Researcher: The target is the Hpt domain-containing protein from Jannaschia seohaensis, and the binder is a nanobody.
Target sequence: MRAVLEIFRIEADQVIRAIETPLDDEGHAKAIHFLRSGALNLGLTSFAGQTEDLANIPREGRAKCGKILRQALDLSLSKIDLLNATA
Starting binder sequence: QVQLQESGGGLVQAGGSLRLSCAASGHFFRVGRVGWFRQAPGKEREFVGAIRFYKQSFSYADSVKDRFTISRDNAKNTVYLEMNNLKPEDTAVYYCAAMQEMTLMIIQVIVREYWGQGTQVTVSS

Backbone model:
């Protein structure tokens, strides 16, 4: 796996764990922005869309976003790993 | 072209400290991130920590958080990894990697990765 992807995996997991605390409005927006921006930089457009879908979740549901985001992240990175393995 | 040279590894007692250096030479143009990685015998390479130059932000693996610190000396084109309270499980070859960002055709960003040869860190119990 490329270094930039390894970094993103670790950083994204840390941010998702912060979302699960849960965060207040400002913290949640910043966390979603981080995930979306990183995803777009790496071409993870499906994951970026899923982060955007969760940006407006009321505070009461924010902790549950973590499971959704973690599953989406794992799927997106697994797809990239498969493509890199065939190179 | 970016060439990287790690240094500062060695043998240290558990609880001790080491400072690794990653010296860059050549064209340090558009290097946006430098990361530290490590690989122990028989294990996969793992992320240790990274610095983003633009925002001067840092990230670390959970296993080294609060023990390891990354810093930068722009005058010497050098990134450091200060390792404190070292444990035997920190024993590994430590690598630095520079991530150079290039824009192609205004719509694509390509990241070129440059790696050092590594420096051995051995922590005795």
């Amino acid at each position: 796996m490329r270094a930039v992807l390894e970094i993103f995996r670790i950083e994204a997991d840390q941010v998702i764990r912060a979302i699960e605390t849960p965060l207040d409005d400002e913290g949640h927006a910043k966390a979603i922005h981080f995930l979306r921006s990183g995803a777009l930089n790496l071409g993870l457009t499906s994951f970026a869309g899923q982060t955007e879908d969760l940006a407006n979740i009321p505070r009461e549901g924010r902790a549950k976003c973590g499971k959704i985001l973690r599953q989406a992240l794992d799927l997106s990175l697994s797809k990239i790993d498969l493509l890199n393995a065939t190179a | 072209q970016v060439q990287l040279q790690e240094s500062g590894g060695g043998l240290v007692q558990a609880g001790g400290s080491l400072r690794l250096s990653c010296a860059a030479s050549g064209h340090f143009f558009r290097v946006g991130r430098v990361g530290w990685f490590r690989q122990a015998p028989g294990k996969e390479r793992e992320f240790v920590g990274a610095i983003r130059f633009y925002k001067q932000s840092f990230s670390y693996a959970d296993s080294v958080k609060d023990r390891f610190t990354i810093s930068r000396d722009n005058a010497k084109n050098t990134v450091y990894l200060e390792m404190n309270n070292l444990k035997p499980e920190d024993t590994a070859v430590y690598y630095c990697a520079a991530m150079q960002e290039m824009t192609l055709m205004i719509i694509q960003v390509i990241v070129r990765e440059y790696w050092g040869q590594g420096t051995q860190v051995t922590v005795s119990s």

Modeller: Everything I say about structure or binding is computed; none of it has been measured at the bench.

Researcher: Would it be possible for you to tell me how binding shifts, if at all, with the R52→K mutant?

Modeller: Counting straight along the chain, R52 sits in CDR2, where it forms a salt bridge with the target's E11. Predicted binding shifts downward, by a large margin, so the parent sequence stays as it is. The model finds no placement it trusts for this mutant, so K52 has no contacts to report. Lysine keeps the positive charge, which suggests that charge alone is not enough here; arginine's larger charged group probably matters.

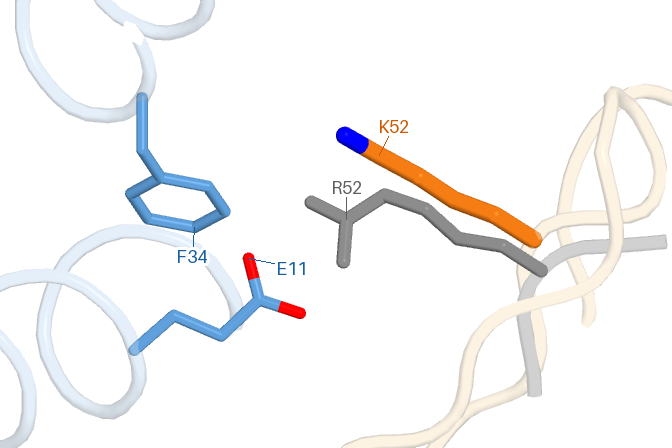
Close-up of R52→K near target residues E11 and F34, with the old side chain in gray, the new one in orange and the target in blue. The close-ups each come from a single predicted structure, whose polar contacts are dashed; the description keeps to bonds found in a majority of the models.

Researcher: Does combining R33→V with Y54→L compromise recognition of the target?

Modeller: R33, in CDR1, only grazes the target's V4, and Y54, in CDR2, has no lasting contact. No, recognition is predicted to improve, and this double mutant becomes the parent sequence. V33 now lightly touches the target's I7, while L54 still has no steady partner. Elsewhere, the binder's F47 gains a hydrogen bond from its backbone to E6. Trading a charged side chain for a nonpolar one beside V4 and I7 plausibly helps, but the two changes come together and neither can claim the gain.

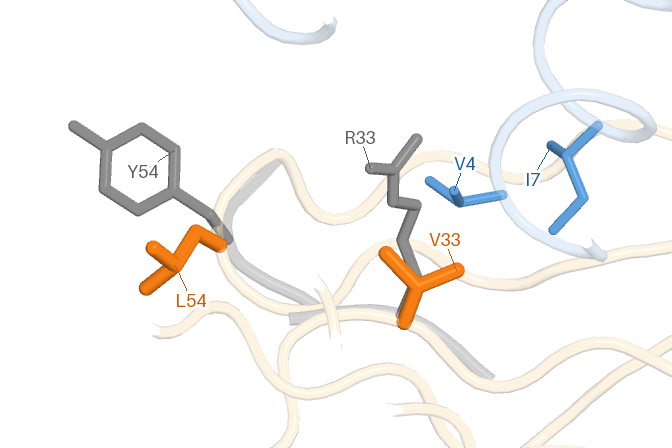
Close-up of R33→V and Y54→L, with target residues V4 and I7.

Researcher: Tell me what M99→I together with E113→F does to affinity for the target.

Modeller: Both residues are in CDR3. M99 lies against the target's A3, V4 and I7. E113 rests on R2 and A3, and its side chain hydrogen-bonds to the backbone of A3 and V4. The pair lowers predicted affinity sharply, and the parent sequence is kept. No reliable pose emerges, so the new contacts are unknown. Phenylalanine cannot replace glutamate's charged, hydrogen-bonding group, which may be part of the problem, but this mutant doesn't separate that loss from the change at M99.

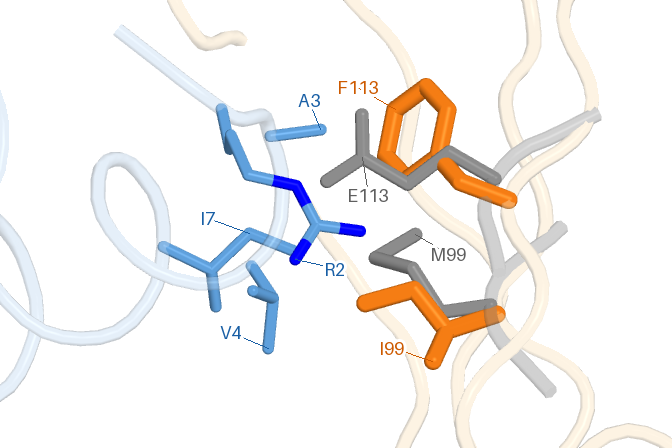
Close-up of M99→I and E113→F, laid onto the earlier design's pose, with target residues R2, A3, V4 and I7.

Researcher: Would you expect E113→D to destabilise the binder–target complex?

Modeller: This is a gentler change at the same CDR3 position, where E113 packs against R2 and A3 and hydrogen-bonds to the backbone of A3 and V4. Yes, the complex is predicted to be strongly destabilised, and the parent sequence stands. The model can't settle on a binding position for the mutant. Aspartate has the same charge but a shorter side chain, so the likely inference is that reach matters here as well as charge.

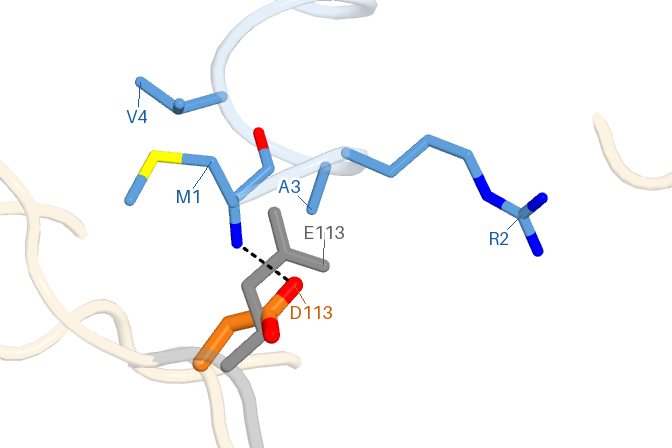
Close-up of E113→D, with target residues M1, R2, A3 and V4.

Researcher: I'm deciding whether to order the V111→Y mutant. Does it bind the target better or worse than the parent sequence?

Modeller: V111 is in CDR3 and packs against the target's V4. Better, according to the prediction, and Y111 is carried into the parent sequence. The tyrosine packs on both V4 and L42, and its backbone hydrogen-bonds to R2. Its neighbours engage too: I107 packs on L40, Q108 on G43, and the backbones of V109 and the target's N41 hydrogen-bond to each other. A larger aromatic side chain offers more surface to nonpolar V4 and L42, which probably contributes. As a single change, it can be credited with the predicted gain.

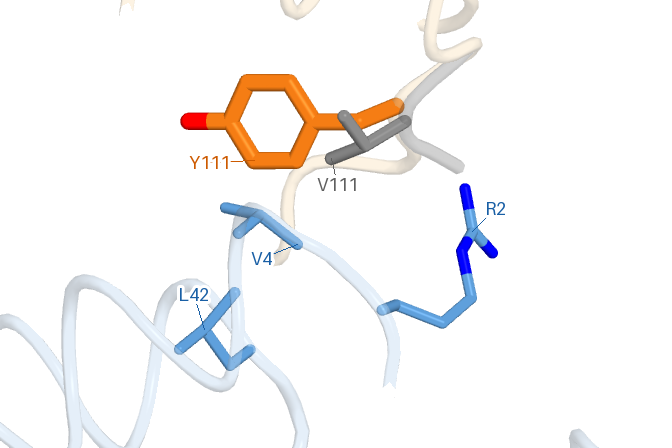
Close-up of V111→Y, with target residues R2, V4 and L42.

Researcher: How does binding shift, if it does, with S59→G?

Modeller: S59, in CDR2, packs against the target's E11 and hydrogen-bonds to it. The predicted shift is downward and large, so the parent sequence is unchanged. There is no dependable pose from which to read G59's surroundings. Glycine has no side chain to offer E11 either a hydrogen bond or a packing surface, and that loss is the likeliest reason.

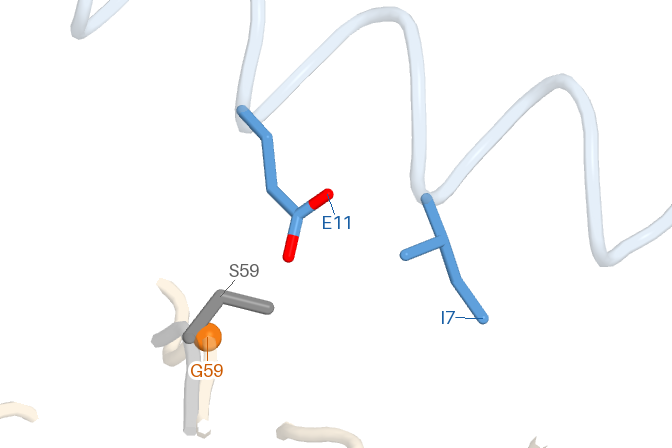
Close-up of S59→G, with target residues I7 and E11.

Researcher: Is recognition compromised by R52→K and E113→R together?

Modeller: R52 holds its salt bridge with the target's E11. In the current parent sequence, E113 has a salt bridge with R2 as well as its packing on R2 and A3 and its hydrogen bonds to the backbone of A3 and V4. Yes, the model predicts badly compromised recognition, and the double mutant is dropped. Neither new side chain can be placed with confidence. E113→R puts a positive charge where a negative one faced R2, so repulsion is a reasonable suspicion. R52→K also fared badly alone in the starting sequence, however, so the blame can't be assigned to one change.

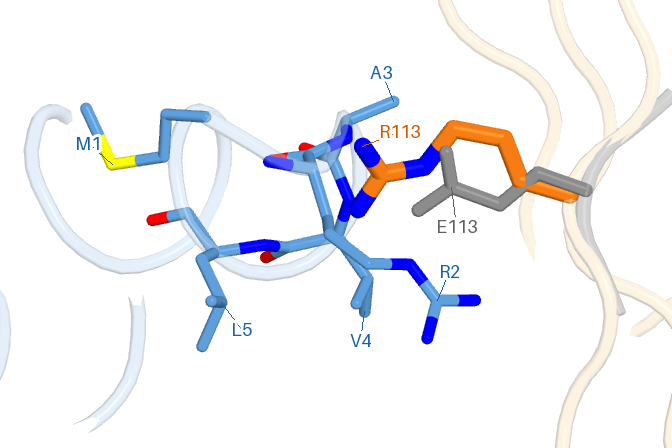
Close-up of E113→R, laid onto the earlier design's pose, with target residues M1, R2, A3, V4 and L5.

Researcher: What do G35→L and E113→K do to affinity when made together?

Modeller: G35, in CDR1, has no steady contact with the target. E113 has the R2 salt bridge, the packing on R2 and A3, and the hydrogen bonds to the backbone of A3 and V4. Predicted affinity falls a long way, and the parent sequence remains in place. Again the model offers no pose worth interpreting. Lysine reverses the charge facing R2, while leucine adds bulk where glycine has no side chain. Either could do harm, and this pair doesn't show which does.

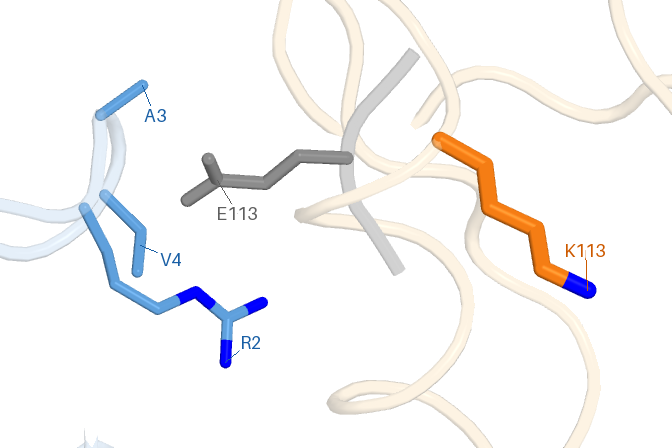
Close-up of E113→K, laid onto the earlier design's pose, with target residues R2, A3 and V4.

Researcher: Would G35→E by itself destabilise the complex?

Modeller: The glycine it replaces touches nothing on the target consistently. Yes, strong destabilisation is predicted, and the change isn't kept. E35 has no trustworthy position in the model. The old contacts don't explain so large an effect. A plausible inference is that this spot has little room for a long, charged side chain, perhaps within the nanobody itself.

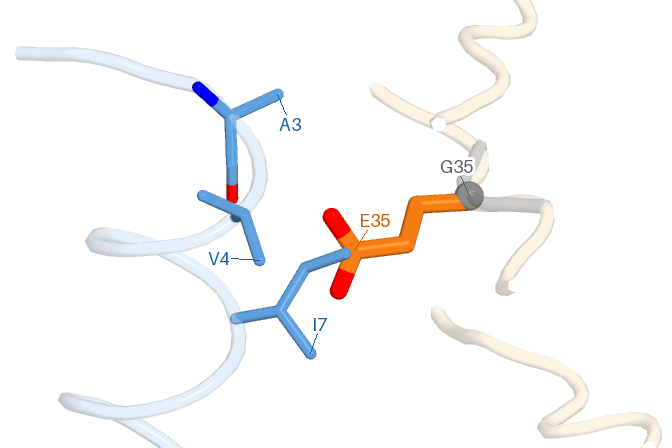
Close-up of G35→E, laid onto the earlier design's pose, with target residues A3, V4 and I7.

Researcher: If I order R52→Q with Q108→Y, do I get a better or worse binder than the parent sequence?

Modeller: R52 pairs with the target's E11 through a salt bridge, and Q108, in CDR3, packs on L42 and G43. Worse, and by a wide margin in the prediction; the parent sequence holds. The computed complex is too uncertain to show what Q52 or Y108 touches. Glutamine is uncharged, so it can't form the salt bridge with E11, which is a likely source of trouble. The part played by Y108 stays unresolved, because it is never seen alone.

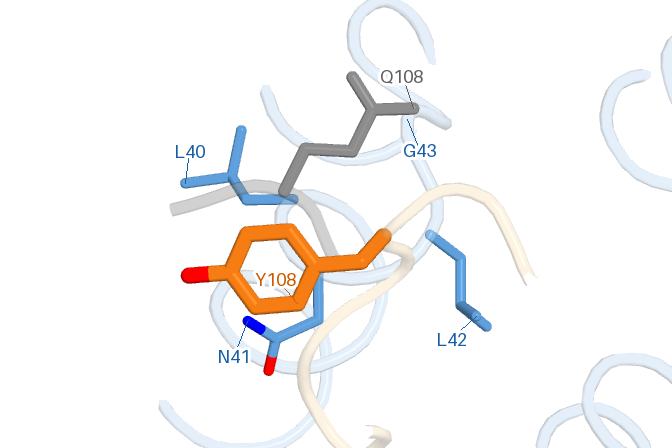
Close-up of Q108→Y, laid onto the earlier design's pose, with target residues L40, N41, L42 and G43.

Researcher: Which way does binding move, if at all, with E113→G?

Modeller: E113 has its salt bridge to R2, its packing on R2 and A3, and its side-chain hydrogen bonds to the backbone of A3 and V4. Binding is predicted to move sharply downward, leaving the parent sequence as it was. The model no longer places the binder with any assurance. Glycine removes the whole side chain, and with it the means of making any of those contacts, which is probably sufficient reason.

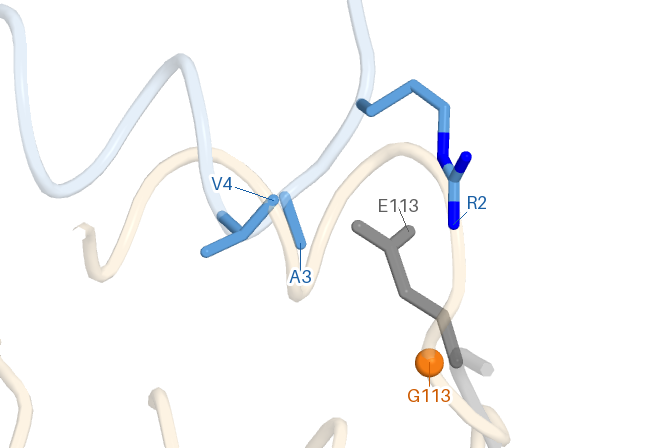
Close-up of E113→G, laid onto the earlier design's pose, with target residues R2, A3 and V4.

Researcher: Does R112→Y compromise recognition?

Modeller: R112 is next door in CDR3 and makes only slight contact with the target's R2. Yes, recognition is predicted to suffer heavily, so the change is set aside. Y112 has no credible pose to examine. Such a faint contact doesn't account for such a large drop. The mutant loses a positive charge, but what that charge does here isn't visible.

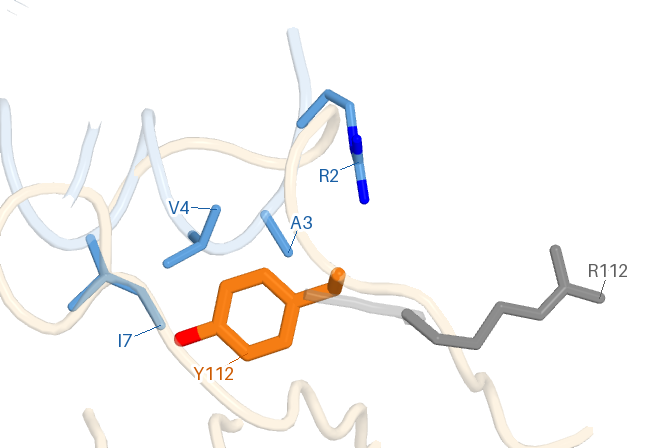
Close-up of R112→Y, laid onto the earlier design's pose, with target residues R2, A3, V4 and I7.

Researcher: And what does G35→S do to affinity for the target?

Modeller: It puts a small polar side chain at the CDR1 glycine, which has no steady target contact of its own. Predicted affinity drops a great deal, and the parent sequence keeps G35. No firm pose is available for S35. Since serine is among the smallest side chains, the inference is that this position tolerates almost nothing beyond glycine, though the target contacts don't show why.

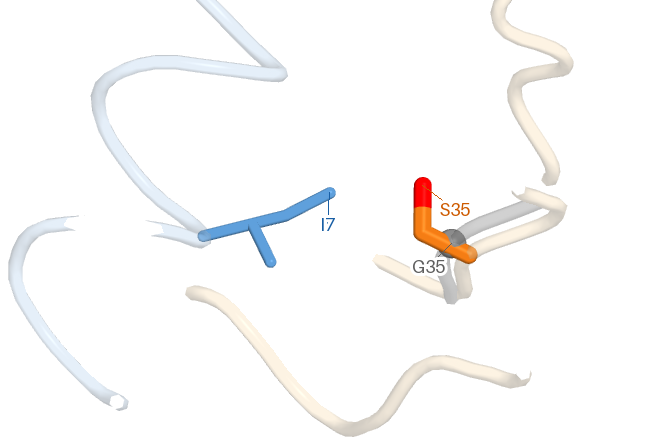
Close-up of G35→S, with target residue I7.

Researcher: Would you expect R112→M to destabilise the complex?

Modeller: The arginine being replaced just brushes the target's R2. Yes, the complex is predicted to be much less stable, and the parent sequence stays put. Where M112 would sit is unclear. Methionine is long and flexible but uncharged, so length alone seems not to substitute for arginine. The slight contact with R2 still leaves the size of the effect unexplained.

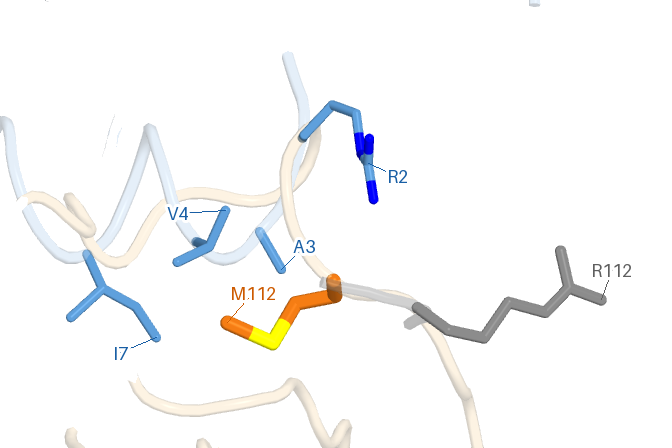
Close-up of R112→M, laid onto the earlier design's pose, with target residues R2, A3, V4 and I7.

Researcher: I'm also considering ordering V33→E. Better or worse than the parent sequence?

Modeller: V33, in CDR1, lightly touches the target's I7. Worse, with a large predicted loss, so V33 stays. The model can't say with confidence where E33 goes. A negative charge is a poor match for the nonpolar side chains of I7 and nearby V4, which is the likely objection.

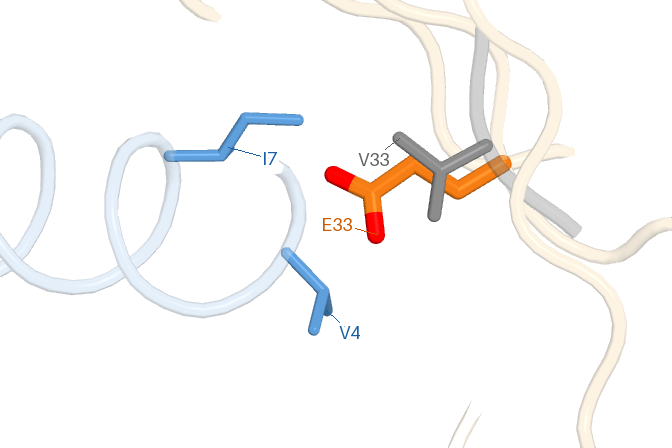
Close-up of V33→E, with target residues V4 and I7.

Researcher: How does binding shift, if at all, when V33→I and Y111→N are combined?

Modeller: V33 makes its light contact with I7. Y111 packs on V4 and L42, and its backbone hydrogen-bonds to R2. Binding is predicted to shift upward, and this mutant replaces the parent sequence. I33 lightly touches both V4 and I7, but N111 only skims R2. The whole pose moves, and I107's packing on L40 and V109's backbone hydrogen bond with N41 disappear. Isoleucine's extra nonpolar surface may help, yet the listed contacts don't explain the net gain, and the two changes can't be separated.

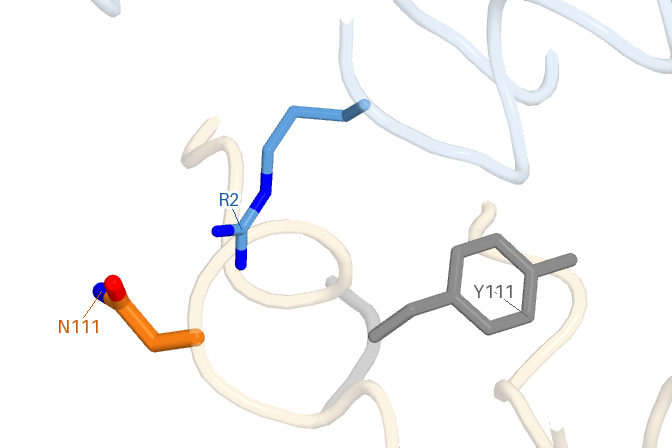
Close-up of Y111→N, with the old binder laid onto the new pose, and target residue R2.

Researcher: So which sequence comes out on top?

Modeller: That last mutant. It carries R33→I, Y54→L and V111→N relative to the start, and it is predicted to bind far better than the starting sequence, with moderate confidence in the modelled interface.
Best binder sequence: QVQLQESGGGLVQAGGSLRLSCAASGHFFRVGIVGWFRQAPGKEREFVGAIRFLKQSFSYADSVKDRFTISRDNAKNTVYLEMNNLKPEDTAVYYCAAMQEMTLMIIQVINREYWGQGTQVTVSS

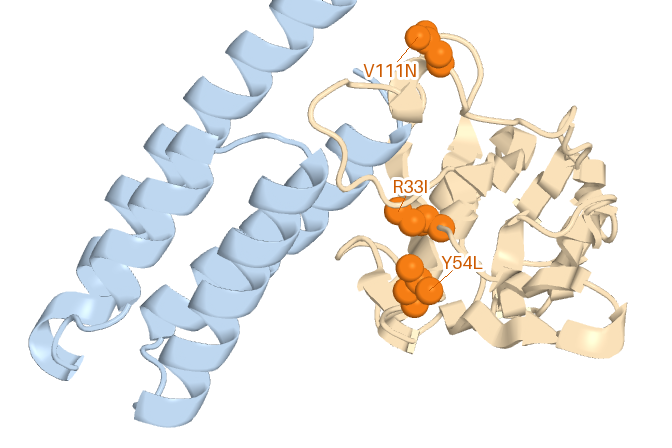
The whole final complex, with the target in pale blue, the binder in pale orange and the side chains that differ from the start as orange spheres.

Researcher: What does this target want from a binder?

Modeller: The predictions favor a nonpolar centre with charged and polar contacts around it. The binder's F37, F47, A50, M99 and W115 cover a patch built around the target's A3, I7 and I10. None of these is tested alone, so keeping them is the cautious choice.

Around that patch, the predictions favor arginine at 52, facing E11; lysine fails alone, and glutamine fails in a pair. Serine at 59 also serves E11, and glycine there is costly. Position 113 needs glutamate: aspartate and glycine each fail alone, while phenylalanine, arginine and lysine fail in combinations. R45, with E6, and D62, with R17, add modelled salt bridges that remain untested.

Two positions matter more than their contacts suggest. G35 should stay glycine, since serine and glutamate each fail alone and leucine fails in a pair. R112 should stay arginine, since tyrosine and methionine both fail.

At 33, a nonpolar residue looks best: valine and isoleucine appear in improved mutants, though always with a partner change, and glutamate fails. Position 111 is more open. Tyrosine beats valine on its own, but asparagine appears in the best sequence alongside I33, so its own value is unknown.

What to avoid, then, is shortening or neutralising the side chains that meet E11 and R2, putting a negative charge beside V4 and I7, or adding any side chain at G35.